Engineer: The target is a RidA family protein from Natrialbaceae.

Target sequence: MENEQIAESRPVRASESSRKQRDGSAFTGAFGKKTGSSDLLFLEGTLPEQDGEVARTEPPSRQLEICLENLEAELRRYGKDPSHVLQLTLYLADMDAYRSVNETYEEFFDETQPARTTVGVCELLGGAAVTIDGVVAIE

Starting nanobody sequence: EVQLVESGGGLVQPGRSLTLSCAASGFSGTFRTVGWYRQAPGKQRELVAAISIVITEYADSVKGRFTISRDNAKNSIYLQMNSLRPEDTALYYCAAGTGFISSLKYWGQGTQVTVSS

Backbone model:
Amino acid sequence: MENEQIAESRPVRASESSRKQRDGSAFTGAFGKKTGSSDLLFLEGTLPEQDGEVARTEPPSRQLEICLENLEAELRRYGKDPSHVLQLTLYLADMDAYRSVNETYEEFFDETQPARTTVGVCELLGGAAVTIDGVVAIE
Amino acid sequence: EVQLVESGGGLVQPGRSLTLSCAASGFSGTFRTVGWYRQAPGKQRELVAAISIVITEYADSVKGRFTISRDNAKNSIYLQMNSLRPEDTALYYCAAGTGFISSLKYWGQGTQVTVSS
Repeated sequence: MENEQIAESRPVRASESSRKQRDGSAFTGAFGKKTGSSDLLFLEGTLPEQDGEVARTEPPSRQLEICLENLEAELRRYGKDPSHVLQLTLYLADMDAYRSVNETYEEFFDETQPARTTVGVCELLGGAAVTIDGVVAIE
Repeated sequence: EVQLVESGGGLVQPGRSLTLSCAASGFSGTFRTVGWYRQAPGKQRELVAAISIVITEYADSVKGRFTISRDNAKNSIYLQMNSLRPEDTALYYCAAGTGFISSLKYWGQGTQVTVSS
């Protein structure tokens, strides 16, 4: 059996339930995501920067929106879109914001999701509440 | 029941200007991302312009001539098209959503723009 929990350029099949079946918490992301190529782009950390400034006074969910749009802008320069993201790490300065941040994340990644790790940290660069990084399939 | 309705298309001479409008209804709140796409006969639909929180993007063929804008109070999206050329002839679609530009969910029916002598 091919590793059916890992789909080429797609989240694990039939698995919207895999991220919502955990007792008492909703986890978002695919188990894994394969590339169809041998070439990868490793992204630097993406800040919630708007007009050259970290949007540190915005709510965490708004900061995630800005991070994800910055990510999409960079992907488009490489002729890619978010479906090409294989893995994404979500960093939170305050895990109390997890629920609202995750709800916003799901609005962006509703069908095609990268593998995701979510990490709480003490502090993020620029006073950000949210940052992301990831790995993208390219050729 | 979200609806996007385009208007302002028509027949114009090369070098002239048009303003397209798109009225959105049936959505509580504002769309995070809005854009204009176009499709010429026999061609694939292409992005013309999009605007979101941090992204303002134009197709290379329209940069400097077209301007996208939005009025959230009126739930309206505009495309100002200056210095029109025959190759701008197409059916123009308004699109909107709450996620990535690459995955907009709501689409209008389109308004025809024809640029010819």

Analyst: All structures and binding effects here are predicted by computation rather than measured.

Engineer: Numbering each chain sequentially, what do p.Gly99Leu and p.Ser102Glu do in the binder's CDR3?

Analyst: Predicted affinity decreases sharply, and the candidate has no reliable placement. Binder Gly99 grazes target Glu107 and Phe108, while binder Ser102 hydrogen-bonds to target Glu72. Leucine may crowd the site, and glutamate may repel Glu72.

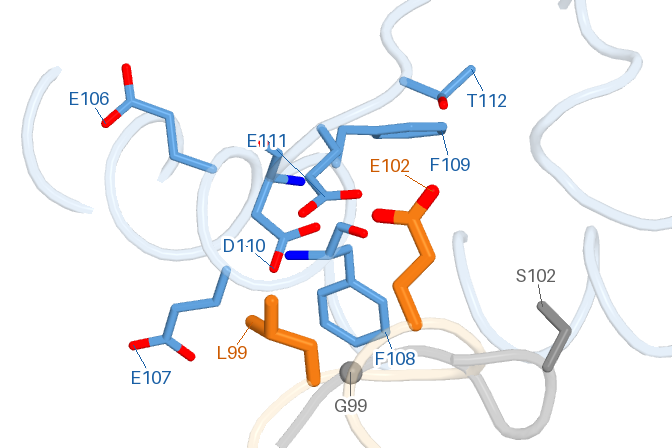
The replacements p.Gly99Leu and p.Ser102Glu are overlaid on the parent pose near target Glu107 and Phe108, with old side chains gray, new ones orange and target residues blue. In every panel, a dashed line is a polar contact in that particular model; the discussion ignores those that don't recur across predictions.

Engineer: What about p.Thr98Val in the same loop?

Analyst: Predicted affinity is essentially unchanged, so the parent sequence stays. Threonine only brushes target Glu107 and Phe108. Valine, similar in size but nonpolar, rests against Glu107 without evident benefit.

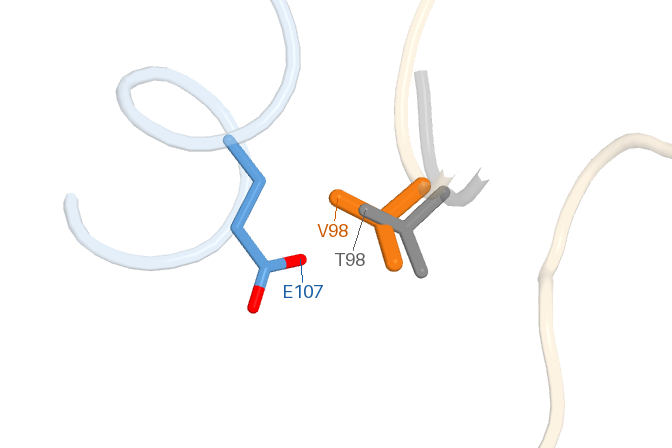
The replacement p.Thr98Val is shown with target Glu107.

Engineer: And p.Ile53Tyr in CDR2 with p.Ser102Gln?

Analyst: The pair is computed to be unfavorable. Binder Ile53 lies against target Arg62, Glu65 and Glu69, and binder Ser102 bonds to target Glu72. Either larger side chain might fit poorly, though the new contacts are uncertain.

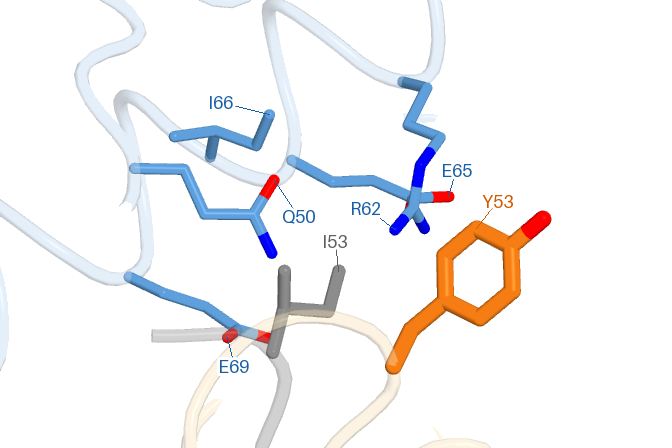
The replacement p.Ile53Tyr is shown with target Arg62, Glu65 and Glu69.

Engineer: How does p.Phe100Arg in CDR3 fare?

Analyst: It is computed to be strongly unfavorable, with no dependable binding geometry. The phenylalanine nestles among target Leu68, Glu72, Pro82, Phe108 and Phe109. This mostly hydrophobic patch probably cannot accommodate a buried charge.

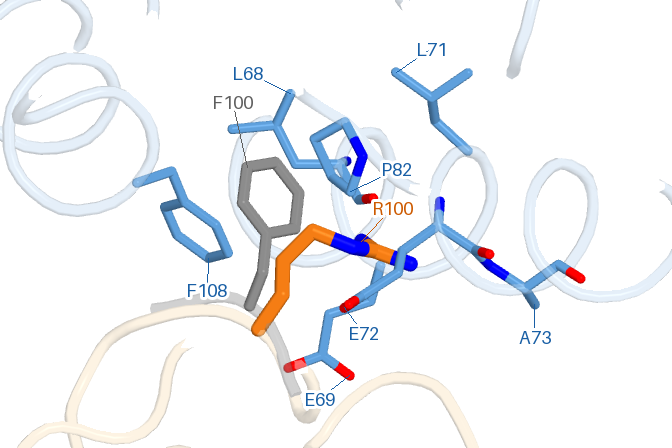
The replacement p.Phe100Arg is overlaid on the parent pose near target Leu68, Pro82 and Phe108.

Engineer: What follows from p.Ile53Thr and p.Glu57Asp, both in CDR2?

Analyst: Predicted affinity holds about level, and neither is kept. Threonine trades packing against target Arg62 and Glu65 for added hydrogen bonding to target Gln50 and Glu69. Aspartate preserves the salt bridge to target Arg76, but binder Lys105 loses its bridge to target Asp110. Gains and losses may cancel.

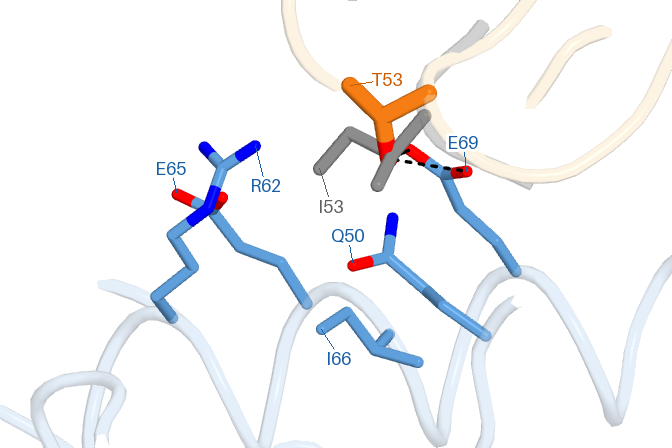
The replacement p.Ile53Thr is shown with target Gln50, Arg62 and Glu69.

Engineer: What about p.Arg32Tyr in CDR1 with p.Ile53Met?

Analyst: Predicted affinity decreases greatly, leaving the placement unresolved. Binder Arg32 forms salt bridges with target Glu65 and Glu107, which neutral tyrosine cannot reproduce. Methionine could also disturb the isoleucine's fit beside target Arg62.

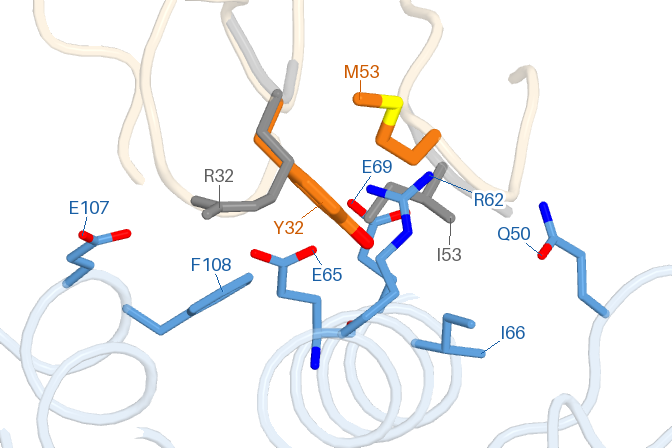
The replacements p.Arg32Tyr and p.Ile53Met are overlaid on the parent pose near target Arg62, Glu65 and Glu107.

Engineer: And p.Arg32His with p.Ser102His?

Analyst: This candidate is computed to be highly unfavorable, and its contacts cannot be assigned. Histidine is shorter than arginine and mostly uncharged, so those salt bridges probably suffer. At binder position 102, its ring may crowd target Glu72.

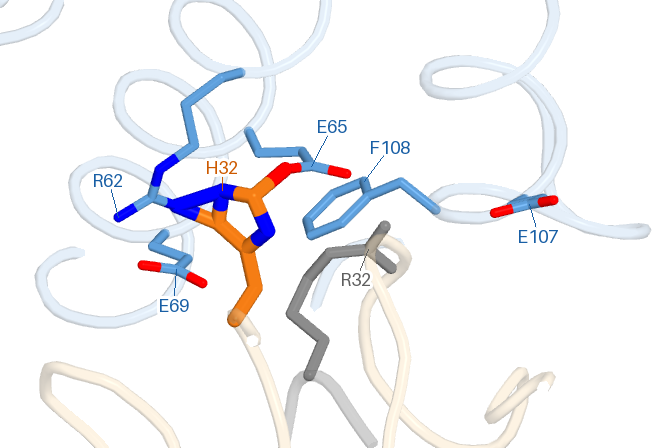
The replacement p.Arg32His is shown with target Glu65, Glu107 and Phe108.

Engineer: What does p.Glu57Asp do alone?

Analyst: It is computed to be about neutral and is not carried forward. Both acids form a salt bridge with target Arg76, which apparently tolerates the shorter reach.

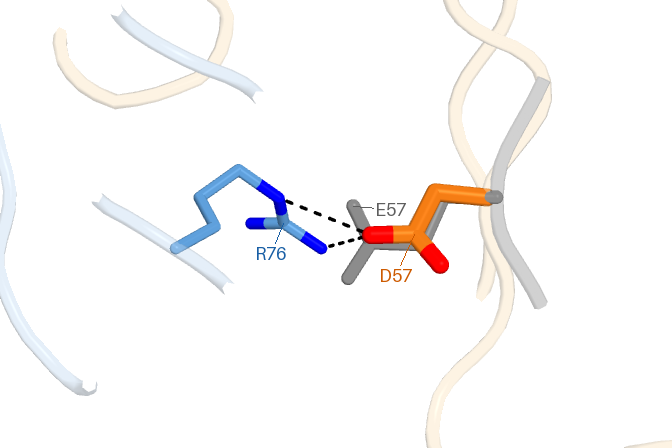
The replacement p.Glu57Asp is shown with target Arg76.

Engineer: How about p.Thr98Ala and p.Ile101Phe in CDR3?

Analyst: Predicted affinity decreases steeply, and no trustworthy pose emerges. Binder Thr98 makes only glancing contact, whereas binder Ile101 leans on target Glu72 and makes a backbone hydrogen bond with it. A bulky ring might displace that backbone, but alanine could contribute too.

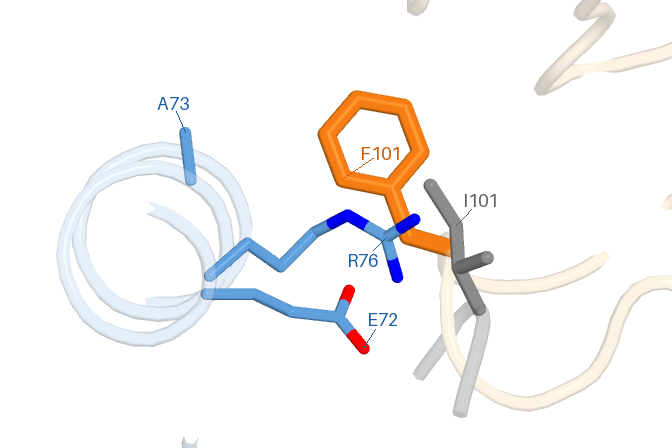
The replacement p.Ile101Phe is shown with target Glu72, Ala73 and Arg76.

Engineer: What about p.Val54His in CDR2 with p.Ser103Phe in CDR3?

Analyst: Predicted affinity increases, and this candidate becomes the parent sequence. Histidine keeps valine's contacts with target Gln50 and Glu69, reaches target Ile66, and hydrogen-bonds to target Asn70. Phenylalanine settles against target Pro82 and Ser83, where serine has no lasting contact. Either gain could explain the result, despite binder Ile55 losing touch with target Ala73.

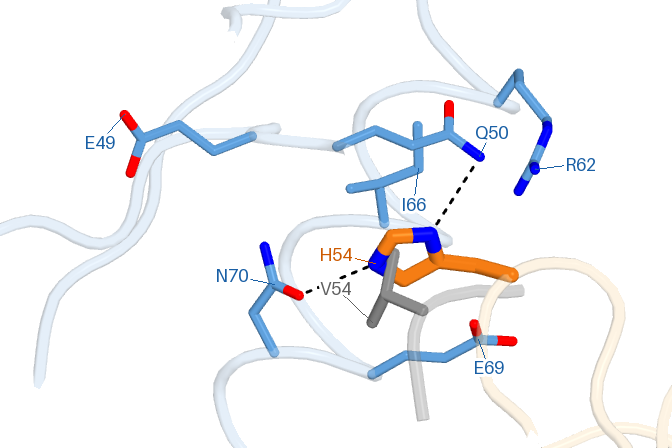
The replacement p.Val54His is shown with target Gln50, Ile66, Glu69 and Asn70.

Engineer: How does p.Phe100Leu compare with that parent sequence?

Analyst: It is computed to be very unfavorable. Leucine occupies the same patch and touches target Glu69, but no longer reaches target Phe109. Hydrophobicity alone seems insufficient, so the ring's size and shape probably matter.

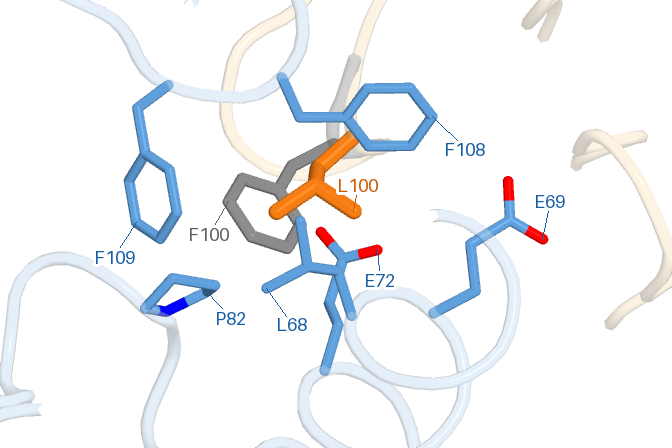
The replacement p.Phe100Leu is shown with target Leu68, Phe108 and Phe109.

Engineer: And p.Thr98His with p.Ile101His?

Analyst: There is a large decrease in predicted affinity, with no clear docking arrangement. In the parent sequence, Thr98 now hydrogen-bonds to the backbone of target Glu107, and binder Ile101 retains its backbone bond to target Glu72. Rings in place of these branched side chains may distort the loop.

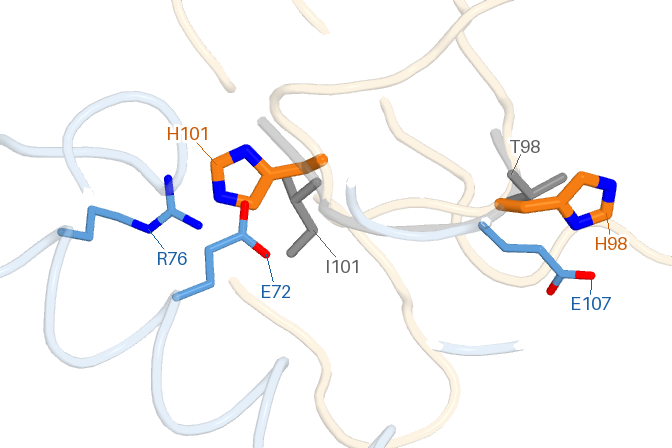
The replacements p.Thr98His and p.Ile101His are overlaid on the parent pose near target Glu72, Arg76 and Glu107.

Engineer: What happens with p.Ile53Tyr and p.Phe100Asn?

Analyst: Together they are computed to be strongly unfavorable, and the new contacts are unclear. Small, polar asparagine likely leaves the phenylalanine's hydrophobic patch unfilled. Tyrosine may also fit badly where isoleucine meets target Arg62.

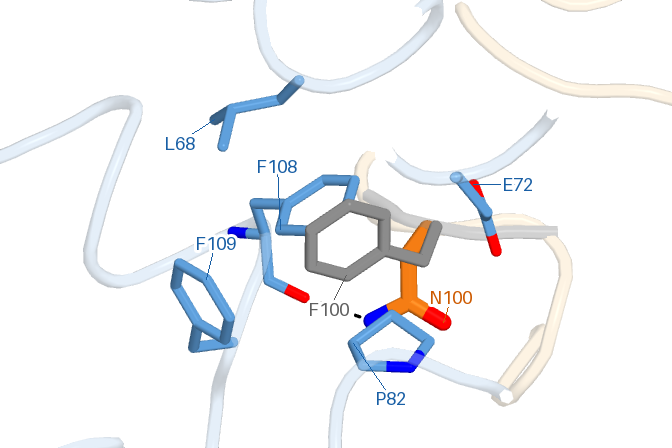
The replacement p.Phe100Asn is shown with target Leu68, Pro82, Phe108 and Phe109.

Engineer: What about p.Ile53Thr by itself?

Analyst: It is computed to be favorable and joins the parent sequence. Isoleucine here only rests against target Arg62, while threonine hydrogen-bonds to target Arg62 and Glu69 and packs against the latter. A hydroxyl plausibly suits these charged neighbors. Its earlier neutral result alongside p.Glu57Asp suggests that the benefit depends on the surrounding sequence.

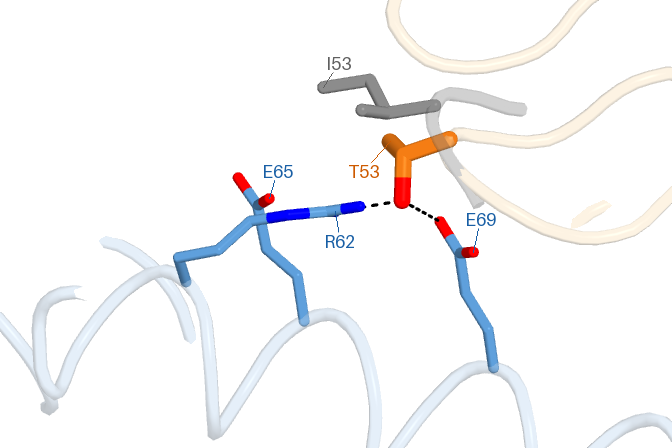
The replacement p.Ile53Thr is shown with target Arg62, Glu65 and Glu69.

Engineer: And p.Arg32Ser with p.Glu57Val?

Analyst: Predicted affinity decreases sharply. Serine loses arginine's salt bridges to target Glu65 and Glu107 and its packing against target Phe108. Valine touches target Arg76 but cannot pair with its charge as glutamate does. The bridge from binder Lys105 to target Asp110 also disappears, so lost charge pairing is a likely cause.

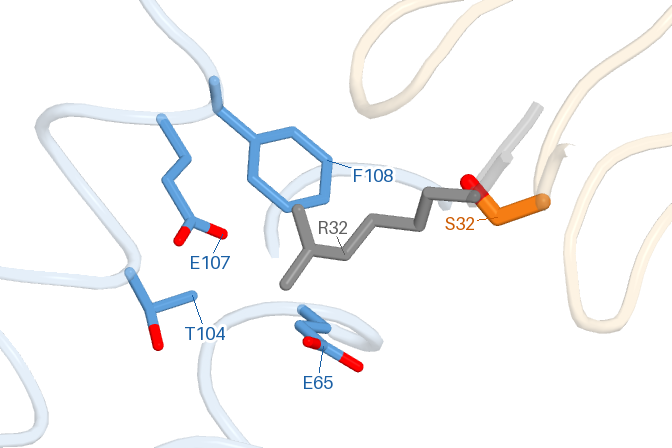
The replacement p.Arg32Ser is shown with target Glu65, Glu107 and Phe108.

Engineer: How do p.Ile55Leu in CDR2 and p.Leu104Met in CDR3 fare?

Analyst: Predicted affinity increases, and both are carried forward. Binder position 55 touches target Glu69 before and after, and binder position 104 has no stable target contact either way. Binder Phe103 gains contact with target Glu111, while binder Thr98 loses its bond to target Glu107. These contacts do not clearly explain the gain.

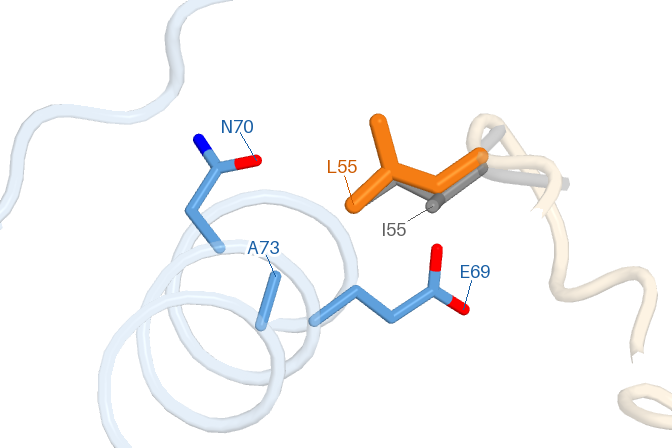
The replacement p.Ile55Leu is shown with target Glu69, Asn70 and Ala73.

Engineer: What does p.Ser102Lys do?

Analyst: It is computed to be highly unfavorable, with no convincing placement. The serine hydrogen-bonds to target Glu72 and sits against target Asp81. Lysine's charge should complement those acids, which suggests that its bulk or the missing hydroxyl is the problem.

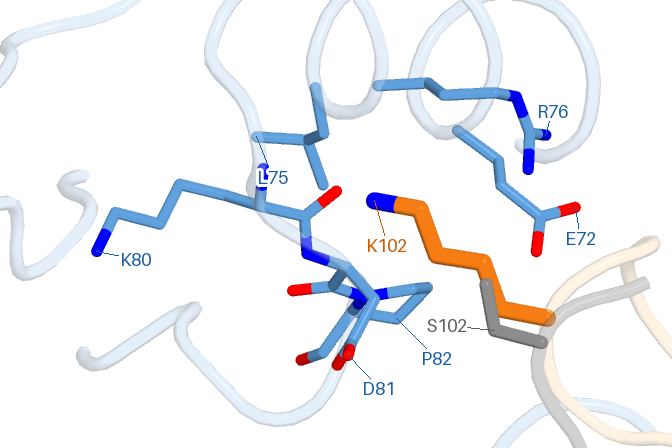
The replacement p.Ser102Lys is overlaid on the parent pose near target Glu72 and Asp81.

Engineer: And the reversion p.His54Val?

Analyst: Predicted affinity decreases greatly, so histidine stays. Valine retains contact with target Ile66 and Glu69, but loses the packing against target Gln50 and the hydrogen bond to target Asn70. This isolates a contribution from histidine, probably through its reach and polar ring.

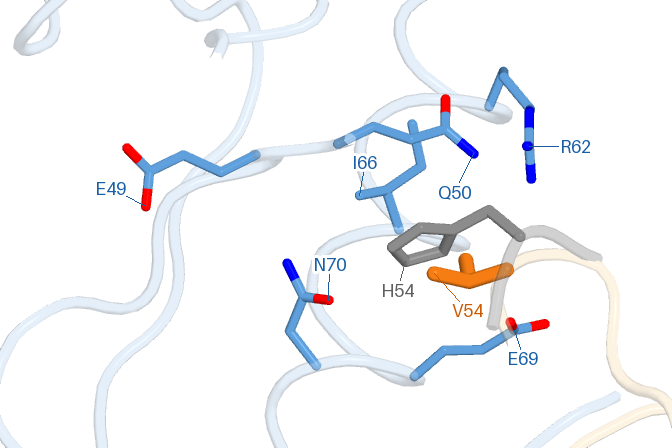
The replacement p.His54Val is shown with target Gln50, Ile66, Glu69 and Asn70.

Engineer: Which candidate is best overall?

Analyst: The one carrying p.Ile53Thr, p.Val54His, p.Ile55Leu, p.Ser103Phe and p.Leu104Met, whose predicted affinity is far above that of the starting nanobody.

Its sequence is: EVQLVESGGGLVQPGRSLTLSCAASGFSGTFRTVGWYRQAPGKQRELVAAISTHLTEYADSVKGRFTISRDNAKNSIYLQMNSLRPEDTALYYCAAGTGFISFMKYWGQGTQVTVSS

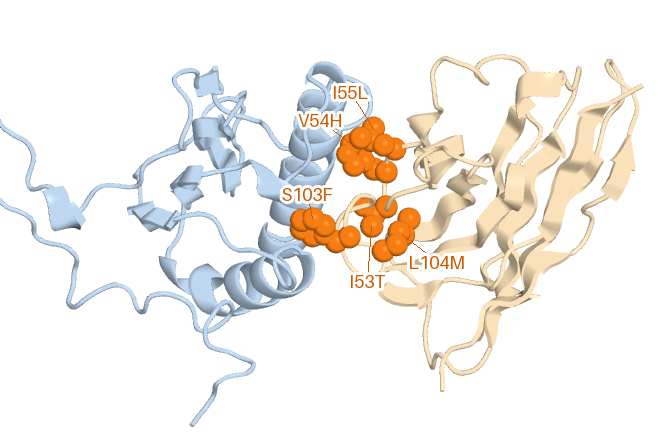
The whole final complex is shown with the target pale blue, the binder pale orange and side chains that differ from the start as orange spheres.

Engineer: What does this target want from a binder?

Analyst: The predictions favor an aromatic anchor surrounded by polar partners for a largely acidic surface. Binder Phe100 fills the patch around target Leu68, Phe108 and Phe109. Binder Thr53 and His54 supply hydrogen bonds around target Arg62, Glu69 and Asn70, while binder Ile101 and the small Ser102 hold target Glu72. Binder Arg32 pairs with target Glu65 and Glu107, and binder Phe103 extends the packing to target Pro82, though neither contribution is isolated. Either acid serves at binder position 57.

The predictions argue against a smaller or charged side chain at binder position 100 and a larger one at 102. Less certainly, since the evidence comes from paired replacements, they also discourage rings at 101, tyrosine at 53 and removing the positive charge at 32.